Target, the HPt domain-containing protein from Kordiimonas sediminis: MLDLRQSATVQQLISDVGEDAFLMLSEALIAEIQNAQQSLPRYLADKDWHMLEVDAHAMKSAARSFGAEALADACLDLEKYGQSSGTDGDAKAILNTFDTAAVETLNAIKKL

Starting nanobody, numbered sequentially along its chain: EVQLVESGGGLVQAGGSLRLSCVASGIRFHGDMQAWYRQPPGNERDWVATIARQVSRSADSVKGRFTVSRDNAKNTLYLQMNSLEPEDTATYYCWDAMDRIWGQGTLVTVSS

This is the structural model for those sequences.
Amino acid sequence: MLDLRQSATVQQLISDVGEDAFLMLSEALIAEIQNAQQSLPRYLADKDWHMLEVDAHAMKSAARSFGAEALADACLDLEKYGQSSGTDGDAKAILNTFDTAAVETLNAIKKL
Amino acid sequence: EVQLVESGGGLVQAGGSLRLSCVASGIRFHGDMQAWYRQPPGNERDWVATIARQVSRSADSVKGRFTVSRDNAKNTLYLQMNSLEPEDTATYYCWDAMDRIWGQGTLVTVSS
């Protein structure tokens, strides 16, 4: 389904840094996604709107660097939810979309 | 406009230490992924270290001697280099994953 190597974003990244560095960067991305899978639901549940916004923004940026656009879009929605102090959107639906995109992205990284 | 500027390079004796800095202007470090690379004279650019929000990784050749760190409030990436060896002689570059940009480089020369 998601194939990161067919992404123009990833192809440019490999061109910029080389295959070996790209694989090392992709391992770092795994760790960032796994952390976000724990932290974003926790901040949401605790209504820590500032940290929700900060961590969602960081995860969005990392995802976009690797062409993981579904994950980046889900993180944008979480970021906006934090910016609105929990009033702009459906928290359960946004979090479910994030979780689905995170798993899809992790599976795609494993196929590199 | 958008640029990364490295500093802190110079001539140092083997066994010595240097601290490199990389300051971003025109962009903010997103707190996701930045890296240090180096290019020894007449050779290809090699990965040195990567920092993300939750993890940092270093090349085996510098592990234990070099430490990457970041101050997001100052928009600055650091590379602390200890126990320098002549083989560490290179132009050192910082790189930002989100914007895919390189700095101009700072030369480190390690004399024996």
């Amino acid at each position: 389904m998601l194939d990161l190597r067919q992404s123009a974003t990833v192809q440019q990244l490999i061109s910029d840094v080389g295959e070996d560095a790209f694989l090392m960067l992709s391992e770092a991305l795994i760790a960032e996604i796994q952390n976000a899978q724990q932290s974003l639901p926790r901040y949401l549940a605790d209504k820590d709107w500032h940290m929700l916004e900060v961590d969602a923004h960081a995860m969005k940026s990392a995802a976009r660097s690797f062409g993981a656009e579904a994950l980046a879009d889900a993180c944008l929605d979480l970021e906006k939810y934090g910016q609105s102090s929990g009033t702009d959107g459906d928290a359960k639906a946004i979090l479910n979309t994030f979780d689905t995109a995170a798993v899809e992205t992790l599976n795609a990284i494993k196929k590199l | 406009e958008v640029q990364l500027v490295e500093s802190g390079g110079g001539l140092v004796q083997a066994g010595g230490s240097l601290r490199l800095s990389c300051v971003a202007s025109g962009i903010r470090f997103h707190g996701d992924m930045q890296a240090w690379y180096r290019q020894p004279p007449g050779n290809e650019r090699d990965w040195v270290a990567t920092i993300a929000r939750q993890v940092s990784r270093s090349a085996d050749s510098v592990k234990g001697r070099f430490t990457v760190s970041r101050d997001n409030a100052k928009n600055t990436l650091y590379l602390q280099m200890n126990s320098l060896e002549p083989e560490d002689t290179a132009t050192y570059y910082c790189w930002d994953a989100m914007d895919r940009i390189w700095g101009q480089g700072t030369l480190v020369t390690v004399s024996s």

All structures and effects on binding described here are computational predictions, not measurements.

Problem: How does Gly31Leu+Asp32Tyr+Met33Phe, in the binder's CDR1, compare with the starting design?

Solution: The two are about level in the prediction. Phe33 keeps methionine's contacts with target Ala28 and Phe66 and adds Leu29 and Ala62. Binder Tyr32 also reaches Ala62, and His30 meets target Val54, while Leu31 finds no lasting partner. The extra packing brings no clear benefit, so the starting design remains the running best.

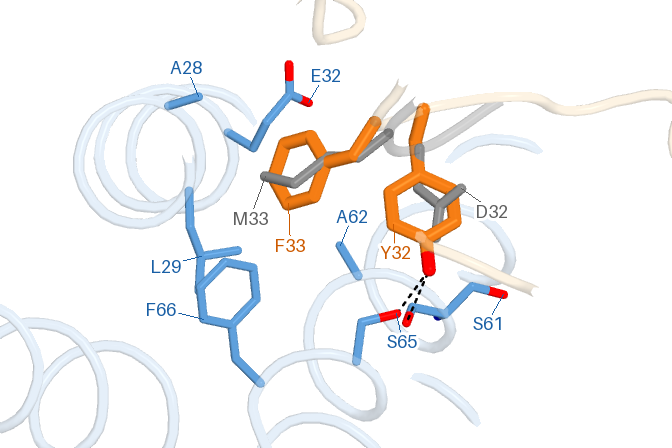
Met33Phe and Asp32Tyr near target Ala28, Leu29, Ala62 and Phe66, with old side chains gray, new ones orange and target residues blue. Only one of the repeated predictions is pictured each time, with dashes for its possible hydrogen bonds; only those that persist from model to model count as bonds in the text.

Problem: What does Arg53Glu+Met98Thr+Arg100Thr do?

Solution: The variant underperforms in silico. Binder Arg53 had a salt bridge to target Asp55, Met98 lay against target Ser61, and Arg100 hydrogen-bonded to the target backbone at Thr9 and Ser65. Glutamate could repel Asp55, and threonine has less reach, but the variant cannot be placed reliably and no single mutation can be blamed.

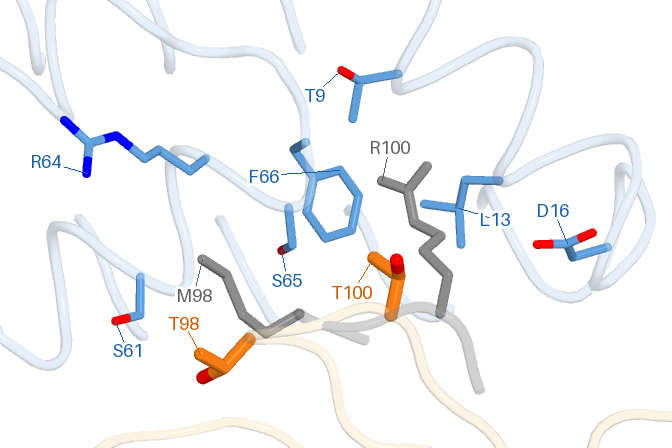
Arg100Thr and Met98Thr with target Thr9, Leu13, Ser61 and Ser65.

Problem: How does Gln54Asp+Ala97Gln+Arg100Trp fare?

Solution: It comes out behind in the prediction. In the running best, Gln54 contacts target Glu32 and Asn35, while Ala97 grazes target Ser65. Tryptophan is unlikely to reproduce the hydrogen bonds that binder Arg100 donates to the target backbone, though the variant's position is too uncertain to confirm this.

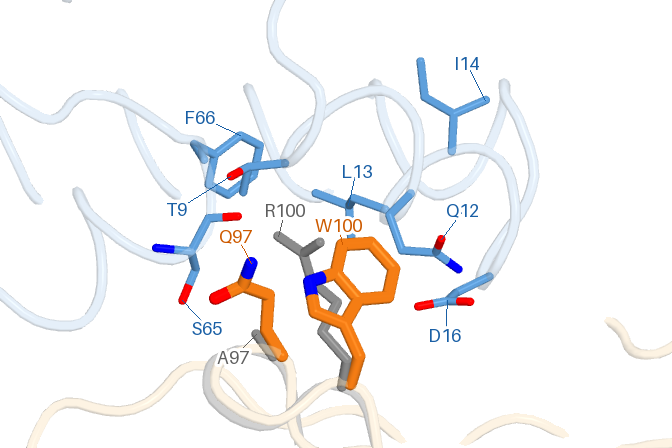
Arg100Trp and Ala97Gln, laid onto the earlier pose, near target Thr9, Leu13 and Ser65.

Problem: What is the effect of Arg53Gly alone?

Solution: The predicted effect is negative. Glycine has no side chain to replace arginine's salt bridge with target Asp55 or its packing against Ala58, and no dependable binding geometry emerges. The starting design appears to rely on this CDR2 arginine.

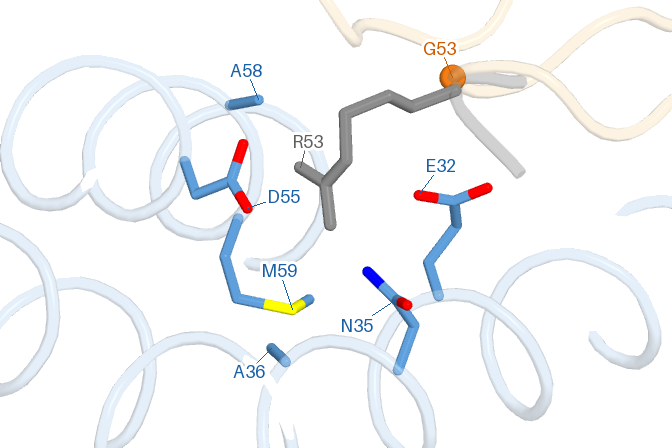
Arg53Gly, laid onto the earlier pose, near target Glu32, Asp55 and Ala58.

Problem: What happens with Ala52Leu, also in CDR2?

Solution: The prediction is essentially unchanged. Alanine rested against target Glu32, whereas leucine reaches the nonpolar Ala28, Leu29 and Ala62. Among other changes, binder Arg53 and Gln54 lose their backbone hydrogen bonds to target Glu32, which may cancel the gain. The mutation is not kept.

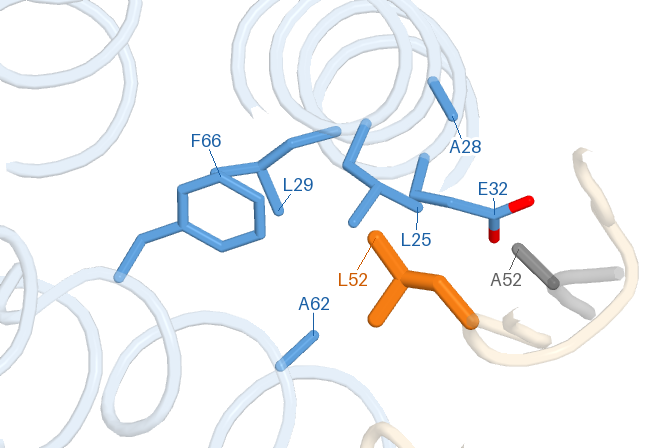
Ala52Leu among target Ala28, Leu29, Glu32 and Ala62.

Problem: How does Phe29Tyr+His30Tyr+Arg57Val compare with the running best?

Solution: It outperforms the starting design in silico and becomes the running best. Binder position 57 trades a salt bridge with target Glu27 for packing against Ala21, Met24 and Leu25, a hydrophobic helix face suited to valine. Tyr29 meets target His57, where phenylalanine had no stable contact, while Tyr30 only brushes target Ala58. The whole binder also shifts, and its framework Tyr37 hydrogen-bonds to target Asp16. The credit cannot be divided among the mutations.

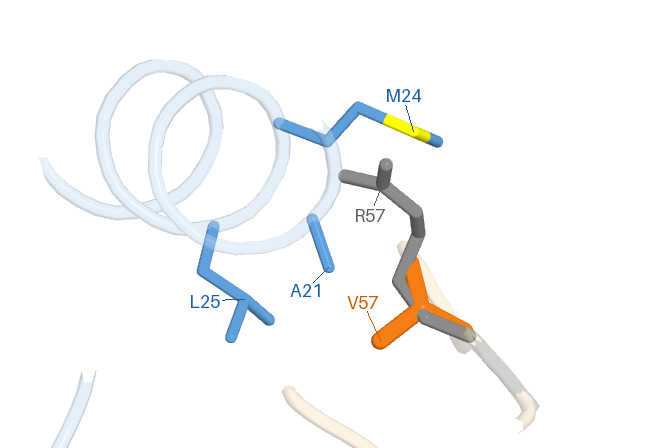
Arg57Val beside target Ala21, Met24 and Leu25, with the old binder laid onto the new pose.

Problem: What follows from Tyr29Arg+Met33Ile+Val57Thr?

Solution: This variant falls behind in the prediction. It alters Tyr29 on target His57, Met33 on target Leu13, Ser65 and Phe66, and Val57 on the hydrophobic helix face. Losing a ring, branching a flexible side chain or adding a hydroxyl could each disturb packing, but the new contacts cannot be assigned reliably.

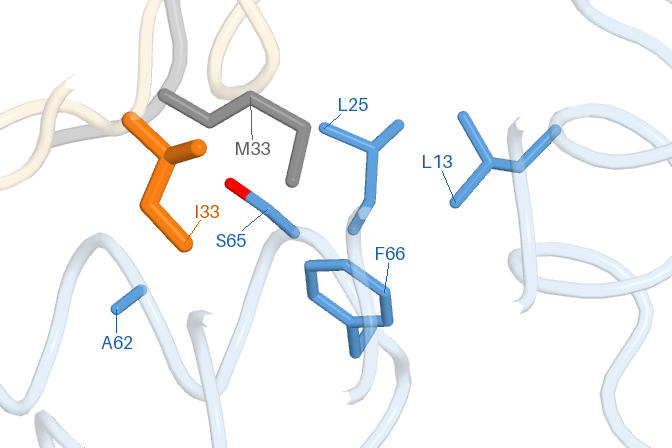
Met33Ile with target Leu13, Ser65 and Phe66.

Problem: How does Arg53Gly+Val57Thr perform?

Solution: It underperforms in silico. Since the shift, binder Arg53 pairs with target Glu32, and glycine removes that salt bridge. Threonine resembles valine in shape but would bring a polar group to target Ala21, Met24 and Leu25. With no trustworthy pose, either mutation could be responsible.

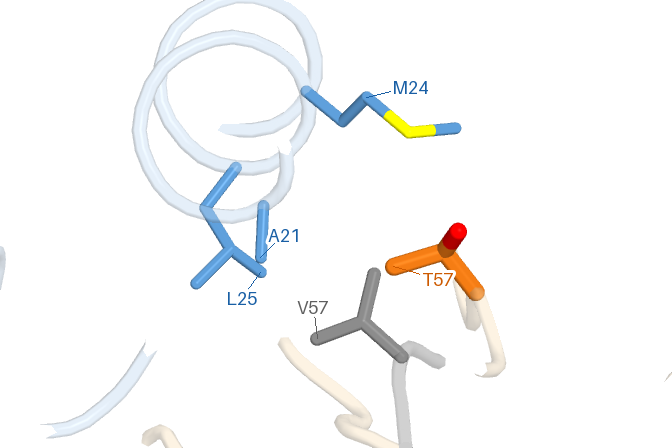
Val57Thr facing target Ala21, Met24 and Leu25.

Problem: What does Tyr29Lys+Thr50Glu+Asp99Ser do?

Solution: The predicted effect is strongly negative. Binder Thr50 sat against target Leu25, where burying a glutamate would probably be costly, and lysine removes the ring that lay on target His57. Binder Asp99 had no persistent contact. These explanations are tentative, since the variant finds no convincing position on the target.

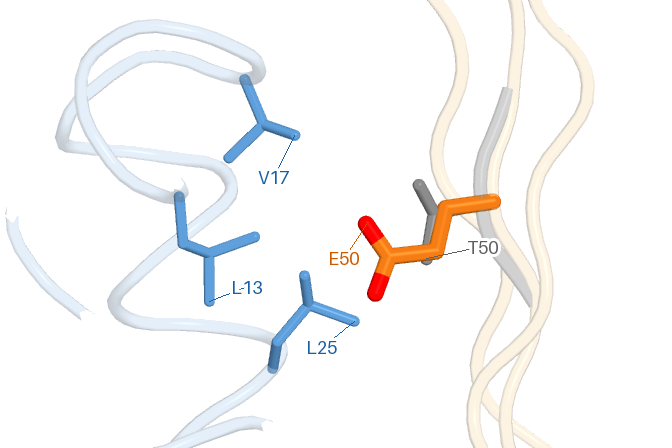
Thr50Glu, laid onto the earlier pose, near target Leu13, Val17 and Leu25.

Problem: What is the result of Ala52Leu+Met98Asp?

Solution: The variant comes out far ahead in the prediction and is the new running best. Where Ala52 only skimmed target Leu25, leucine packs against Leu25, Ala28 and Phe66. Asp98 keeps methionine's contact with target Ser61 but gives up His57 and Lys60, and binder Tyr29 gains target Val54. Leucine alone made no clear difference in the starting design, so the gain may reflect a better hydrophobic fit in the shifted pose, the aspartate, or both.

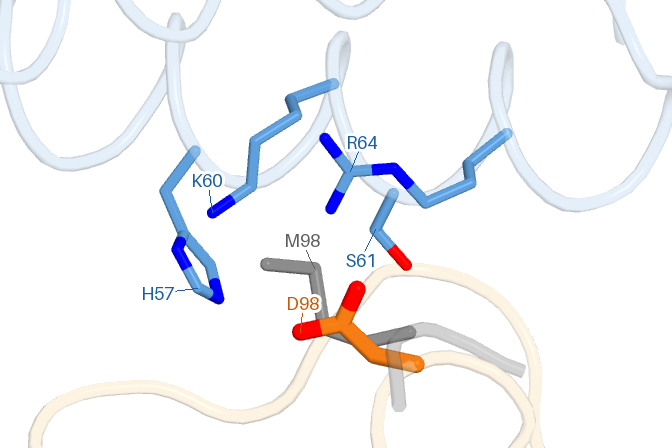
Met98Asp with target His57, Lys60, Ser61 and Arg64.

Problem: How does Tyr29His+Leu52His fare?

Solution: It underperforms by a wide margin in silico. Binder Tyr29 spanned target His50, Glu53, Val54 and His57; histidine retains only His57, through packing and a hydrogen bond. Binder His52 makes only glancing contact around the nonpolar patch that leucine occupied. Both sites probably suffer from thinner packing.

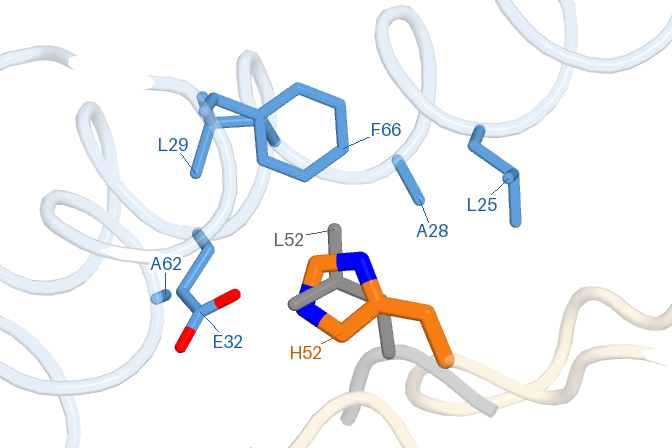
Leu52His among target Leu25, Ala28, Ala62 and Phe66.

Problem: What happens with Tyr29Ser+Gly31Ser+Val57Arg?

Solution: The prediction puts it far behind. Binder Ser29 scarcely reaches target Val54, leaving tyrosine's broad footprint uncovered, and Ser31 adds little over glycine. Arg57 still meets target Ala21 and Met24 but loses Leu25. Both the missing ring and a charge beside a hydrophobic surface are plausible causes.

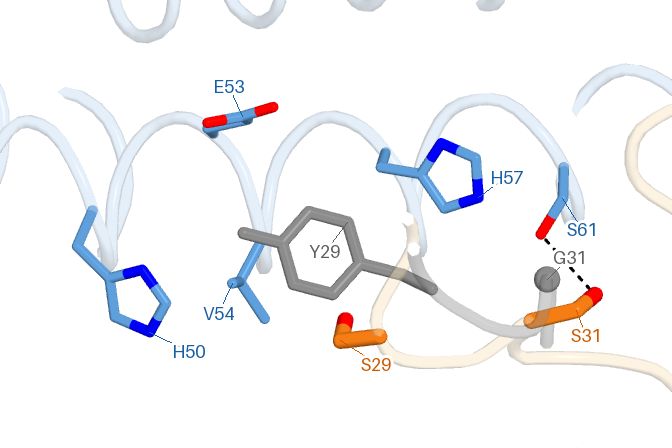
Tyr29Ser and Gly31Ser with target His50, Glu53, Val54, His57 and Ser61.

Problem: What is the effect of Arg28Val+Gly31Gln?

Solution: The predicted effect is roughly neutral, and the running best stays. Valine drops binder Arg28's salt bridge to target Glu53, neither new side chain holds a contact, and Tyr29 loses target Val54. That salt bridge therefore seems dispensable, at least in this combination.

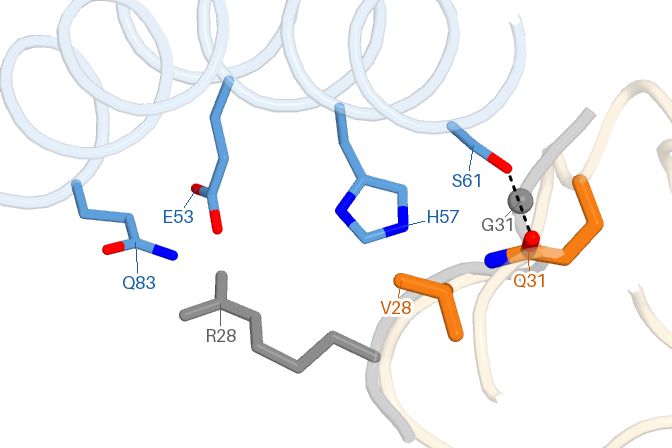
Gly31Gln and Arg28Val near target Glu53, His57 and Ser61.

Problem: How does Tyr29Asn+Asp32Glu compare?

Solution: It comes out behind in the prediction. Asn29 only grazes target Val54 and His57, without tyrosine's packing or backbone hydrogen bond. The binder's new Glu32 reaches target Ala62, but loses the backbone hydrogen bond to target Ser61 and remains near the target's own negatively charged Glu32. Either mutation could contribute.

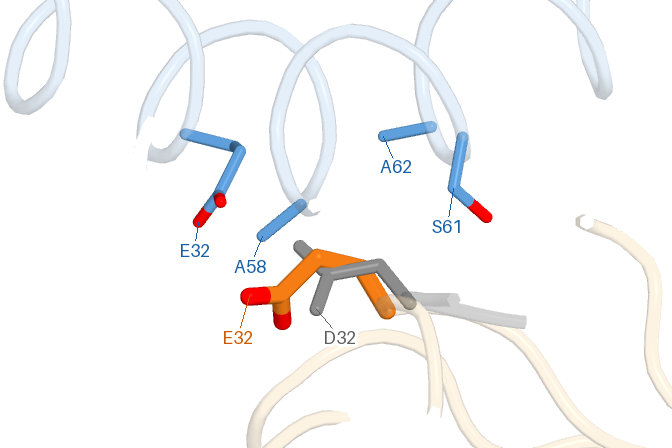
Asp32Glu with target Glu32, Ala58, Ser61 and Ala62.

Problem: What does Tyr29Asn+Val55His+Val57Ile do?

Solution: The variant underperforms heavily in silico. His55 lies against target Ala28 and Ile57 against target Ala21, Met24 and Leu25, just as the valines did, while Asn29 has no stable partner. Losing tyrosine is the most visible change, although the bulkier side chains may fit less well despite keeping their neighbours.

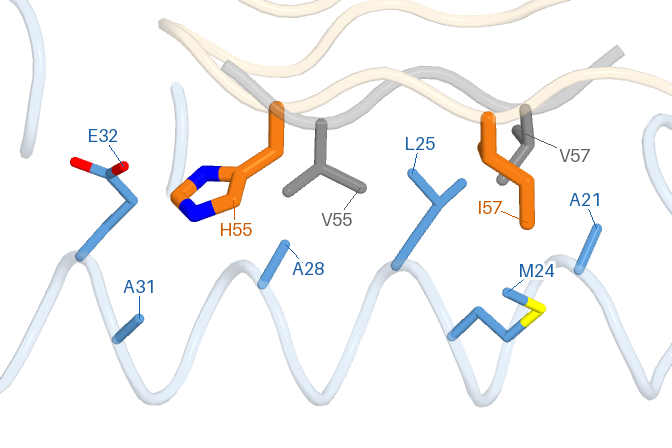
Val57Ile and Val55His along target Ala21, Met24, Leu25 and Ala28.

Problem: What does Arg53Gly do in the present running best?

Solution: It comes out ahead in the prediction and is carried forward. Here arginine merely rested against target Glu32, whereas it held a salt bridge in both earlier designs where its removal fared poorly. With glycine, binder Tyr29 gains a hydrogen bond to target Glu53, and Asp32 packs against target Ser61 and Ala62, although Leu52 and Asp98 lose some packing. Removing an arginine that no longer pairs with an acid may let the loops settle more favorably.

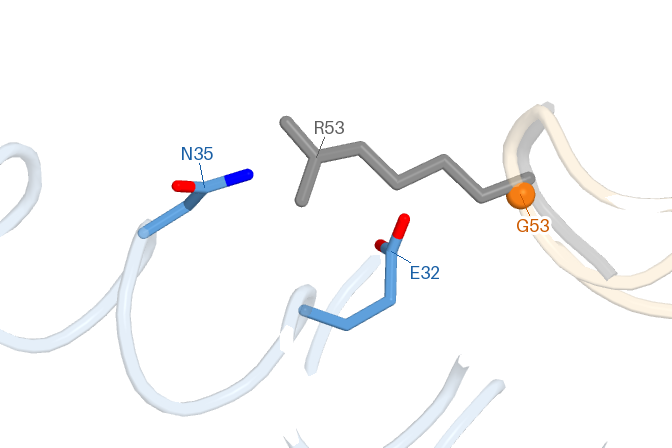
Arg53Gly beside target Glu32 and Asn35.

Problem: How does Tyr29Met fare on its own?

Solution: Its predicted effect is negative. Tyrosine packed against target Glu53, Val54 and His57 and hydrogen-bonded to Glu53 and, through the backbone, His57. Methionine keeps none of this, and contacts around binder Asp32 rearrange. This isolated mutation suggests that a large hydrophobic side chain is not enough, and that the ring, its hydroxyl or both matter.

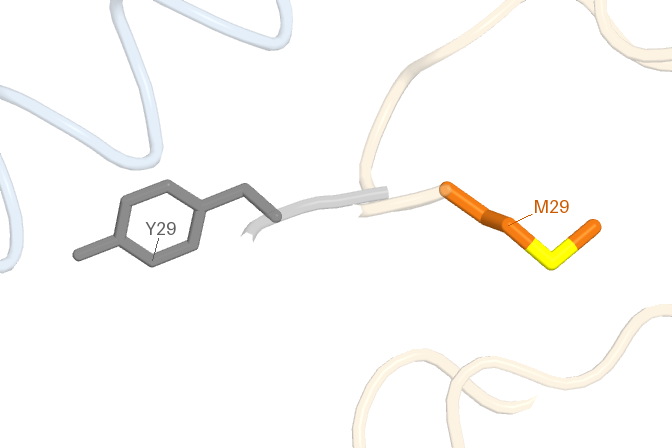
Tyr29Met, with the old binder laid onto the new pose and no target residue close enough to draw.

Problem: What is the result of Tyr30Leu+Gly31Glu+Val57Ile?

Solution: It underperforms the running best in silico. Glu31 gains hydrogen bonds to target His57 and Ser61, Leu30 stays peripheral, and Ile57 keeps valine's partners. Some packing is gained elsewhere, while binder Asp98 loses its hydrogen bond to Ser61 and Leu52 loses target Ala62. These mixed changes do not clearly explain the outcome.

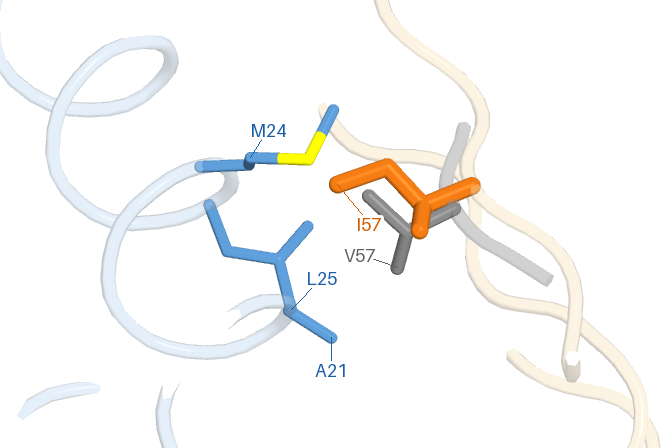
Val57Ile against target Ala21, Met24 and Leu25.

The best design overall, far ahead of the start in the prediction, carries Phe29Tyr+His30Tyr+Ala52Leu+Arg53Gly+Arg57Val+Met98Asp: EVQLVESGGGLVQAGGSLRLSCVASGIRYYGDMQAWYRQPPGNERDWVATILGQVSVSADSVKGRFTVSRDNAKNTLYLQMNSLEPEDTATYYCWDADDRIWGQGTLVTVSS

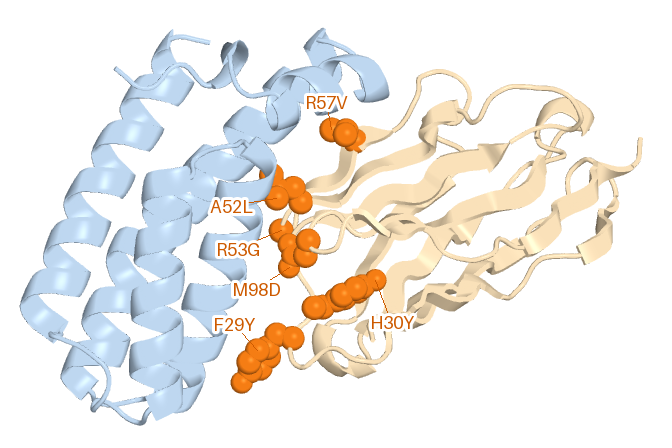
The final complex, with the target pale blue, the binder pale orange and side chains that differ from the start as orange spheres.

The predictions favor a binder that covers this target's hydrophobic helix surfaces with nonpolar side chains: Leu52 against target Leu25, Leu29, Ala62 and Phe66, and Val57 against target Ala21, Met24 and Leu25. They also favor tyrosine at binder position 29, combining packing and hydrogen bonds around target Glu53, Val54 and His57. Every variant replacing Tyr29 or Val57 falls behind, though only Tyr29 is tested alone. Around these, binder Tyr37, Asp98 and Arg100 hydrogen-bond to target Asp16, Ser61 and Thr9, respectively. Glycine is favored at binder position 53 only in the setting where arginine has no salt bridge.

The predictions disfavor combinations that put polar or charged side chains at binder positions 52 and 57, or glutamate at 50. Extra bulk at binder position 31 shows no benefit, and added contacts alone do not ensure stronger predicted binding.